# Nanobody mutants against an RNase H type-1 domain-containing protein

The target is an RNase H type-1 domain-containing protein from Gammaproteobacteria.

Target sequence: MTERHLEHKETLSNGCNIKVKAEILKDGSLGMFIGVYRPDGSVINENHDPRPHMMDMEAAMDWGIDIAKGIGNSQRSL

Starting nanobody, numbered sequentially along the chain: EVQLVESGGGLVQPGRSLTLSCAASGFTDSNTMAGWYRQAPGKQRELVAAIGENLTVYIDSVRGRFTISRDNAKNSIYLQMNSLRPEDTALYYCARYGRSLGSGEKRNYWGQGTQVTVSS

The two are predicted to dock like this:
Amino acid sequence: MTERHLEHKETLSNGCNIKVKAEILKDGSLGMFIGVYRPDGSVINENHDPRPHMMDMEAAMDWGIDIAKGIGNSQRSL
Amino acid sequence: EVQLVESGGGLVQPGRSLTLSCAASGFTDSNTMAGWYRQAPGKQRELVAAIGENLTVYIDSVRGRFTISRDNAKNSIYLQMNSLRPEDTALYYCARYGRSLGSGEKRNYWGQGTQVTVSS
């Protein structure tokens, strides 16, 4: 049984790191993760399954990346 | 044809409140993933708030003042903006991911924006 996944990691210009992952789980459902971190690795925000009803992994990734960048870029002090 | 129509913007004094609405039409289904963005003159567009099934996200500058919500029966999302400040002045856009009834294309769709101006 093959699980599919897409993952995006990026360091934003202000030094925040983002991680966004979408995957097709063994039961066929879409799993999704959004993580936003300070340069020292401490957590700004982590969310699981923010879009569990999305059927399109690429669209889920695009939306998740946009959200993660929004959270990261909103940080006034790192 | 997909349409996202924002309303509720205006000119208000600091400390006052506004409610933005975004009515959606032309999608094949009720999409639960949506958000509000804003763009001030001379700045890049920035996220304000997003709402999904298990997620509600706010940027730090609006947390505690703004509330995103949705009414799936009306195919609408809302942004309640309290304690408005001059720095909240911007053109506010809603965005929604979904499939068009007309074209069948699945993508992010954007409204034209509603202006919010906070000034004395």

Every structure and binding effect described here is computed, not measured.

## 1. Aspartate in place of Glu53

In the nanobody's CDR2, Glu53 lies against target His53 and hydrogen-bonds to it. With aspartate, predicted binding is about the same, and the parent sequence keeps glutamate. Asp53 forms a salt bridge with target Arg51 and a backbone hydrogen bond to target Asp49, but repulsion from Asp49 and loss of the histidine contact may cancel these gains.

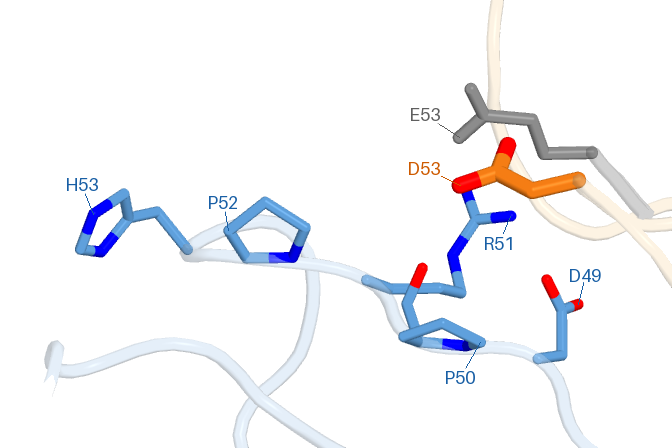
Aspartate (orange) in place of Glu53 (gray), with target residues including Asp49, Arg51 and His53 in blue. The close-ups each come from a single predicted structure, whose polar contacts are dashed; the discussion ignores those that don't recur across predictions.

## 2. Proline in place of Met33

Met33 of CDR1 rests against target Met54 and Trp63. The proline mutant is expected to be a much stronger binder and becomes the parent sequence. Pro33 keeps those contacts and adds target Pro52. Its compact ring probably suits this nonpolar patch while restraining the loop's backbone.

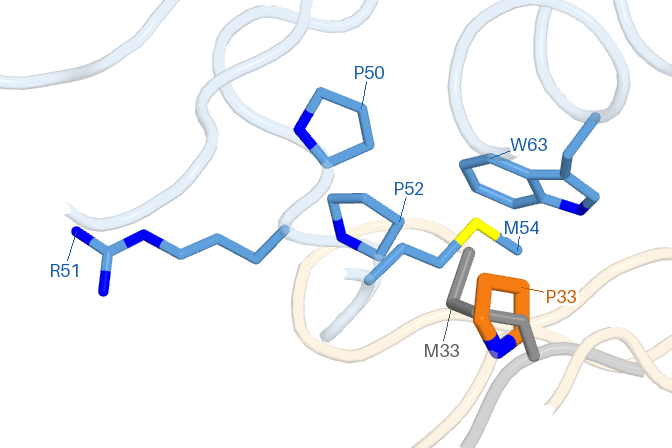
Proline in place of Met33, beside target Pro52, Met54 and Trp63.

## 3. Tryptophan in place of Pro33

The new Pro33 touches target Pro52, Met54 and Trp63. Tryptophan here is expected to hurt greatly, so proline stays. The mutant cannot be placed reliably on the target, which leaves crowding by the large indole ring only a guess.

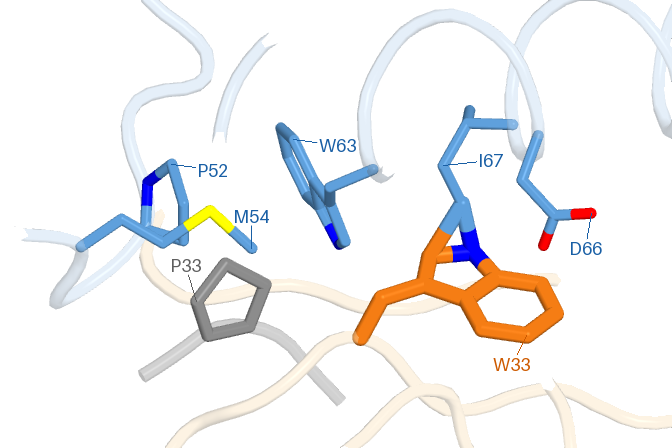
Tryptophan in place of Pro33, with target Pro52, Met54 and Trp63.

## 4. Lysine in place of Asn108

Asn108, in CDR3, makes no lasting contact with the target. With lysine the modelled interaction gets stronger, and the mutation is carried forward. Lys108 forms a salt bridge with Asp66 on the target's helix, suggesting that a longer, positive side chain reaches a charge that asparagine cannot use.

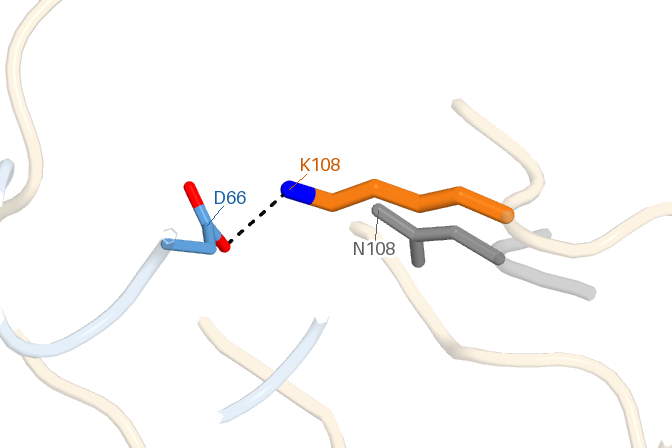
Lysine in place of Asn108, with target Asp66.

## 5. Proline in place of Tyr58

Tyr58 belongs to CDR2 but has no consistent partner on the target. Predicted binding is much weaker with proline, and the mutation is dropped. Pro58 finds no partner either, while binder Asn54 loses its hydrogen bond to the backbone of target Arg51. Proline lacks a backbone amide hydrogen and may distort the strand that supports CDR2.

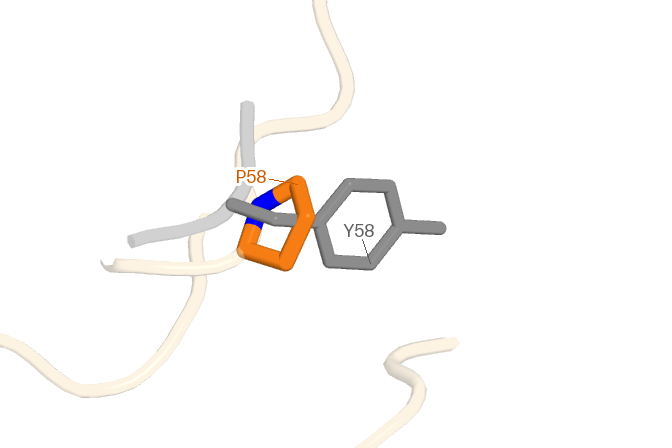
Proline in place of Tyr58, with no target residue near enough to show.

## 6. Phenylalanine in place of Gly52

Gly52 of CDR2 only grazes target Trp63. The phenylalanine mutant is expected to be a far weaker binder and is set aside. The ring does lie against Trp63, but hydrogen bonds from binder Asp29 to target His53 and from binder Asn54 to the backbone of target Asp49 disappear. The added bulk probably displaces neighbouring residues.

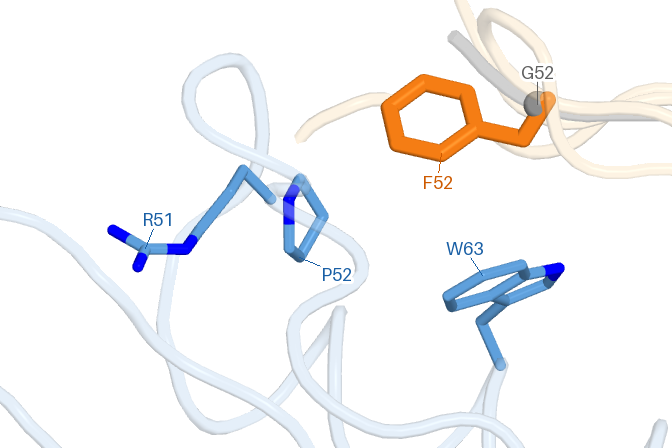
Phenylalanine in place of Gly52, near target Arg51, Pro52 and Trp63.

## 7. Tyrosine in place of Val57

Val57, also in CDR2, meets Ile67 and Ile71 on the target's helix. The modelled interaction gets weaker with tyrosine, so valine remains. Tyr57 additionally reaches target Ile34, Asn47 and Trp63, yet binder Glu53 and Asn54 lose hydrogen bonds to the target's loop. Accommodating the ring may cost more than its wider reach returns.

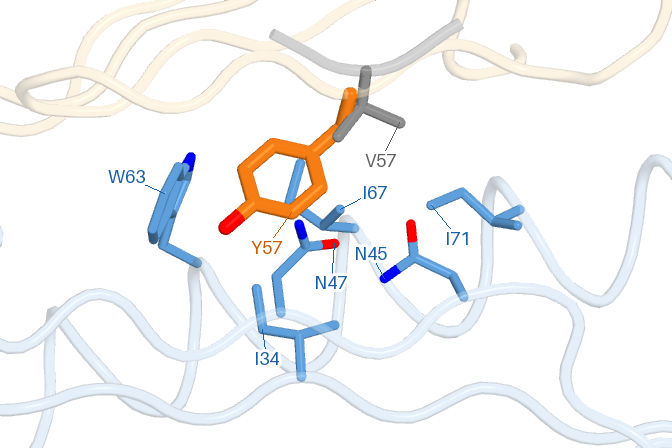
Tyrosine in place of Val57, among target Ile34, Asn47, Trp63, Ile67 and Ile71.

## 8. Tryptophan in place of Pro33, alongside Lys108

In the parent sequence, which now carries Lys108, Pro33 touches target Met55 and Trp63. Tryptophan is again expected to hurt badly and is not kept. This time the nanobody shifts on the target, with Trp33 against target Trp63 and Ile67, and binder Asp29 and Asn54 lose hydrogen bonds. The indole apparently cannot fit without rearranging the interface.

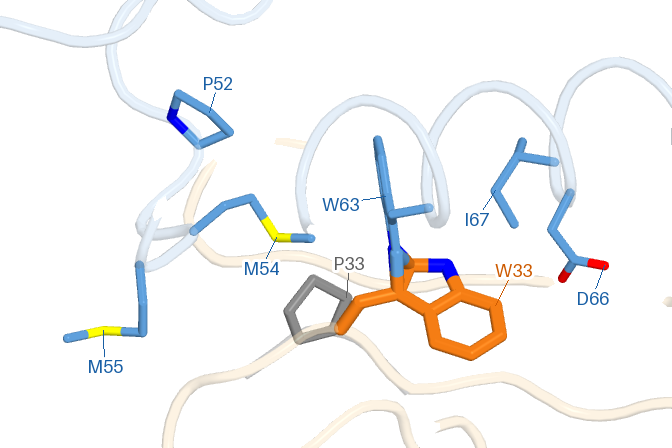
Tryptophan in place of Pro33, with target Met55, Trp63 and Ile67.

## 9. Serine in place of Thr32

Thr32 of CDR1 brushes target His53, and serine removes just a methyl group. Predicted binding is much weaker, and the parent sequence is unchanged. Ser32 makes the same faint contact, so the local contacts do not explain the result. Losses at binder Asn54 and Leu101 hint that threonine helps position the binding loops.

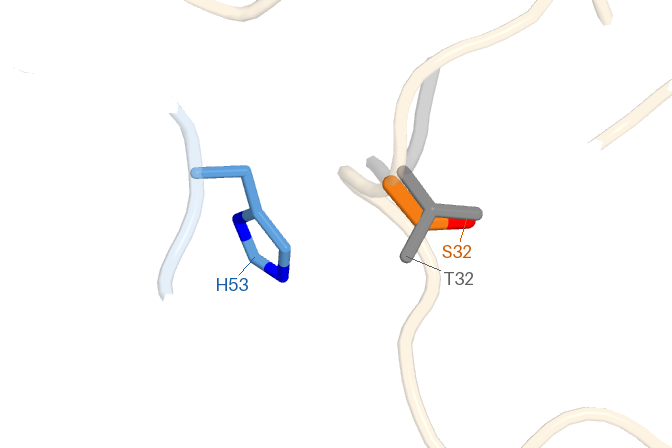
Serine in place of Thr32, next to target His53.

## 10. Leucine in place of Gly52

Binder Gly52 has no side chain and sits just within reach of target Trp63. With leucine the modelled interaction gets far weaker, so glycine is retained. Leu52 contacts target Pro50, Pro52 and Trp63, but binder Asn54 lets go of target Asp49 and Pro50. As with phenylalanine, a bulky group seems to prevent CDR2 from settling into place.

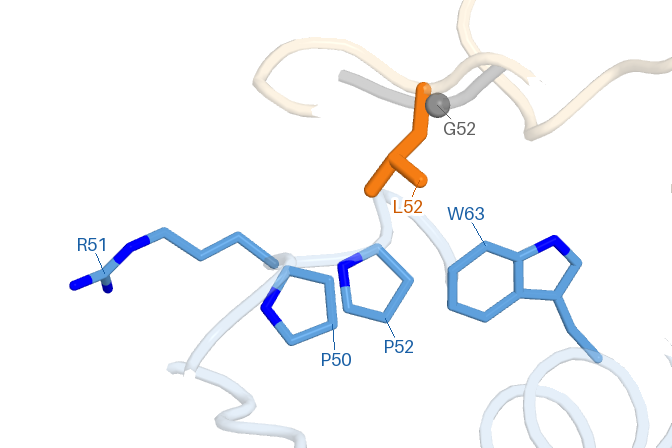
Leucine in place of Gly52, near target Pro50, Pro52 and Trp63.

## 11. Valine in place of Pro33

Binder Pro33 lies on target Met55 and Trp63, and valine is similarly small and nonpolar. This mutant is expected to be a much weaker binder and is discarded. Val33 keeps those contacts and adds target Pro52, while hydrogen bonds from binder Asp29 and Asn54 are lost. Proline's advantage therefore probably involves backbone shape as well as size.

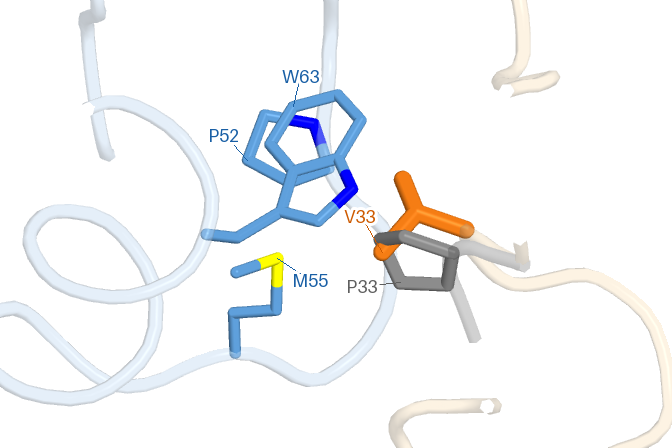
Valine in place of Pro33, with target Pro52, Met55 and Trp63.

## 12. Tyrosine in place of Pro33

Here a phenol ring goes where binder Pro33 meets target Met55 and Trp63. Predicted binding is weaker, and the parent sequence stands. Tyr33 preserves these contacts and hydrogen-bonds to target Asp49, but binder Asp29 and Asn31 lose contacts with target His53. The new bond may explain why the penalty is milder than for valine or tryptophan.

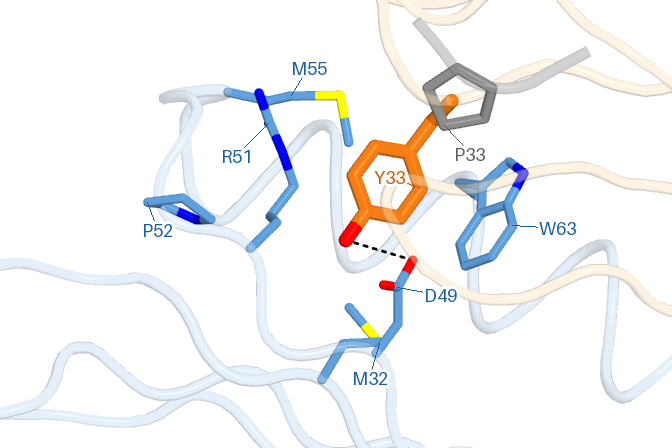
Tyrosine in place of Pro33, with target Asp49, Met55 and Trp63.

## 13. Isoleucine in place of Tyr97

Tyr97 of CDR3 spans target Met55, Asp62 and Trp63 and hydrogen-bonds to the backbone of Asp62. Isoleucine is expected to hurt severely and is not adopted. Of these partners, Ile97 retains only Trp63. It lacks both the ring's reach and the hydroxyl, which likely accounts for the loss.

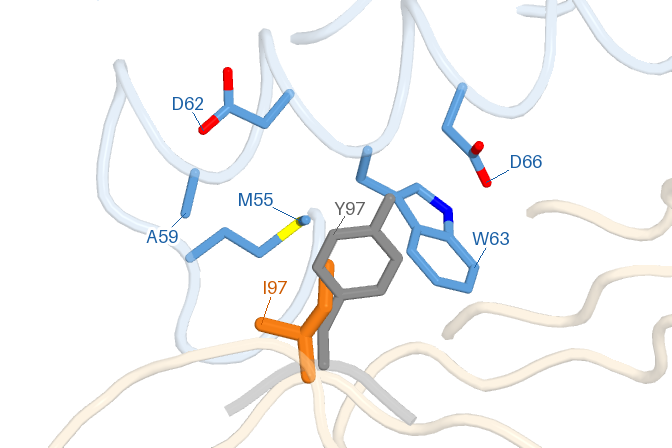
Isoleucine in place of Tyr97, with target Met55, Asp62 and Trp63.

## 14. Glycine in place of Leu55

Leu55 of CDR2 nestles among target Asn47, Pro50 and Trp63. Without its side chain the modelled interaction gets much weaker, so leucine stays. Gly55 holds no persistent contact, and binder Glu53 and Asn54 lose hydrogen bonds. The mutation probably leaves a gap and loosens the loop.

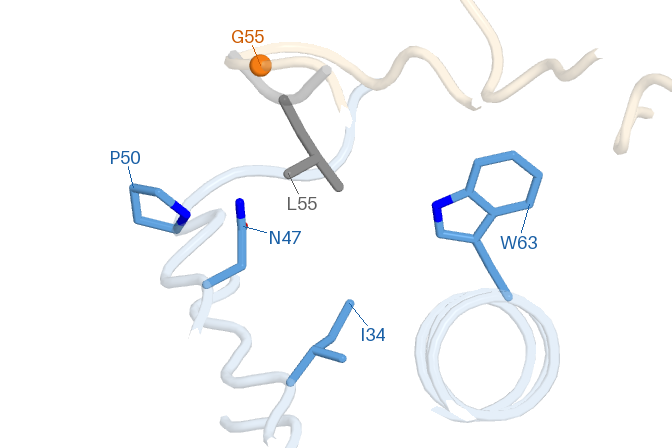
Glycine in place of Leu55, near target Asn47, Pro50 and Trp63.

## 15. Isoleucine in place of Pro33

This mutation offers a branched hydrocarbon to target Met55 and Trp63, the partners of binder Pro33. Predicted binding is far weaker, and proline is retained. Ile33 touches the same residues, but binder Leu55 loses target Trp63 and binder Asp29 loses its bond to target His53. The cost seems to lie in how the surrounding loops sit.

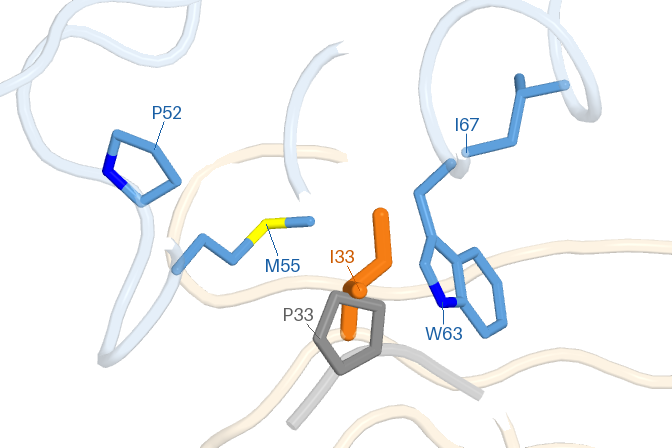
Isoleucine in place of Pro33, beside target Met55 and Trp63.

## 16. Phenylalanine in place of Pro33

Binder Pro33, against target Met55 and Trp63, now gives way to a plain aromatic ring. The mutant is expected to be a much weaker binder and goes no further. Phe33 adds target Met32 and Pro52, while binder Asp29 and Asn54 lose hydrogen bonds. It may disturb the loops as tyrosine does, with no hydroxyl to compensate.

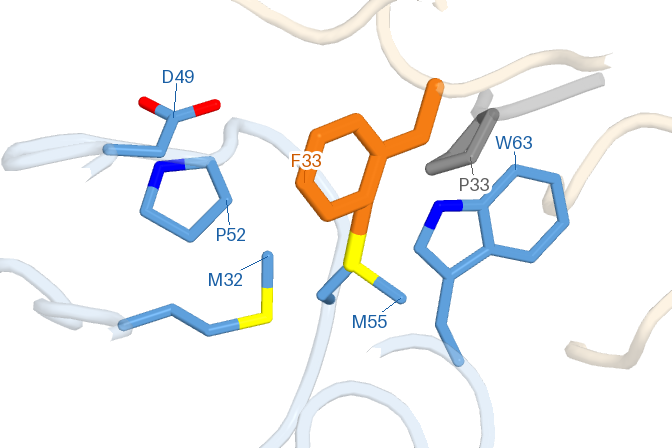
Phenylalanine in place of Pro33, among target Met32, Pro52, Met55 and Trp63.

## 17. Tyrosine in place of Lys106

Lys106 of CDR3 does not steadily engage the target. Tyrosine is expected to help, and it joins the parent sequence. Tyr106 settles against target Met54 and Asp56, where a broad ring probably covers the loop better than a flexible lysine can. Elsewhere, binder Asn31 takes over from Asp29 in bonding to target His53, and binder Glu53 gains a backbone-to-backbone hydrogen bond with target Arg51.

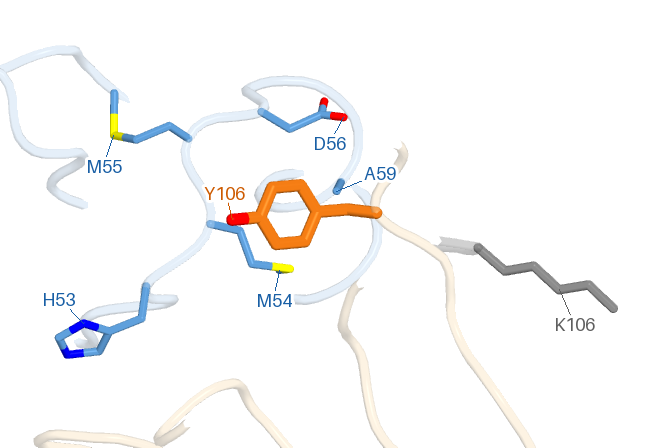
Tyrosine in place of Lys106, with the earlier binder overlaid on the new pose near target Met54 and Asp56.

## 18. Methionine in place of Pro33

With Tyr106 present, binder Pro33 contacts target Pro52, Met54 and Trp63. On restoring the starting methionine, the modelled interaction gets far weaker, so the reversal is rejected. Met33 has the same partners, but binder Glu53 loses its backbone bond to target Arg51 and binder Tyr97 loses target Met54. This again suggests that proline organizes its surroundings.

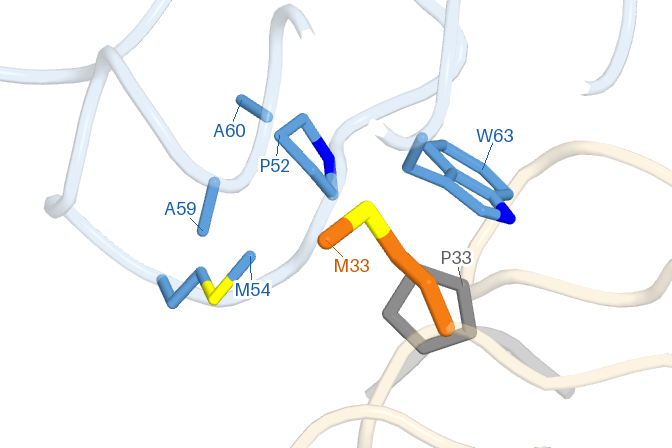
Methionine in place of Pro33, with target Pro52, Met54 and Trp63.

## 19. Tryptophan in place of Leu55

Binder Leu55 occupies the space between target Asn47, Pro50 and Trp63. Predicted binding is much weaker with tryptophan, and leucine is kept. Trp55 holds those contacts and adds target Ile34, but binder Asn31 and Thr32 lose interactions with target His53. The larger ring may push the nanobody out of alignment.

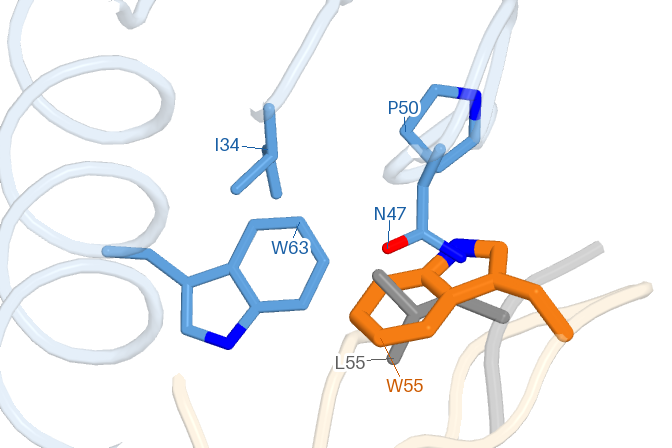
Tryptophan in place of Leu55, among target Ile34, Asn47, Pro50 and Trp63.

## What the predictions favor

The best design has proline in place of Met33, tyrosine in place of Lys106 and lysine in place of Asn108. It is expected to be a much stronger binder than the starting nanobody, and its interface is modelled with confidence.

Its sequence: EVQLVESGGGLVQPGRSLTLSCAASGFTDSNTPAGWYRQAPGKQRELVAAIGENLTVYIDSVRGRFTISRDNAKNSIYLQMNSLRPEDTALYYCARYGRSLGSGEYRKYWGQGTQVTVSS

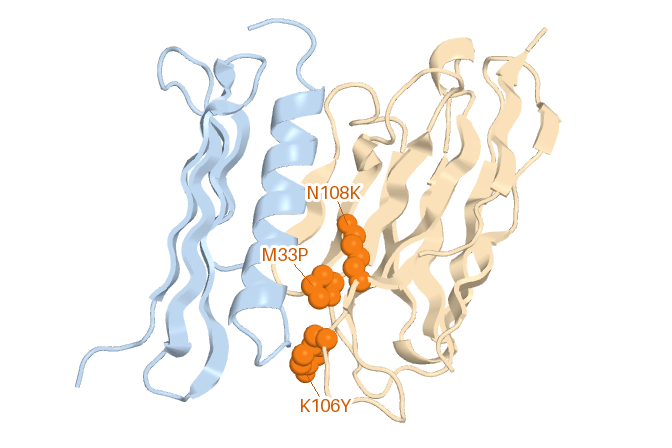
The final complex, with the target pale blue, the binder pale orange and side chains that differ from the start as orange spheres.

The predictions favor a close nonpolar fit around target Trp63. On the binder, this means proline at 33, which outperforms every alternative tried, a medium-sized leucine at 55, and a tyrosine at 97 that can both pack and hydrogen-bond. Around that core, they favor a positive side chain at 108 for target Asp66 and an aromatic ring at 106 for target Met54 and Asp56. Binder Asn31, Glu53 and Asn54 supply hydrogen bonds to the target loop running from Asp49 to His53.

The mutations to avoid are those that add bulk at binder positions 52, 55 or 57, trim Thr32, Leu55 or Tyr97, replace Pro33, or put proline at 58. Larger side chains often touch more of this target while predicted binding gets weaker, so a new contact is best judged alongside what the rest of the interface loses.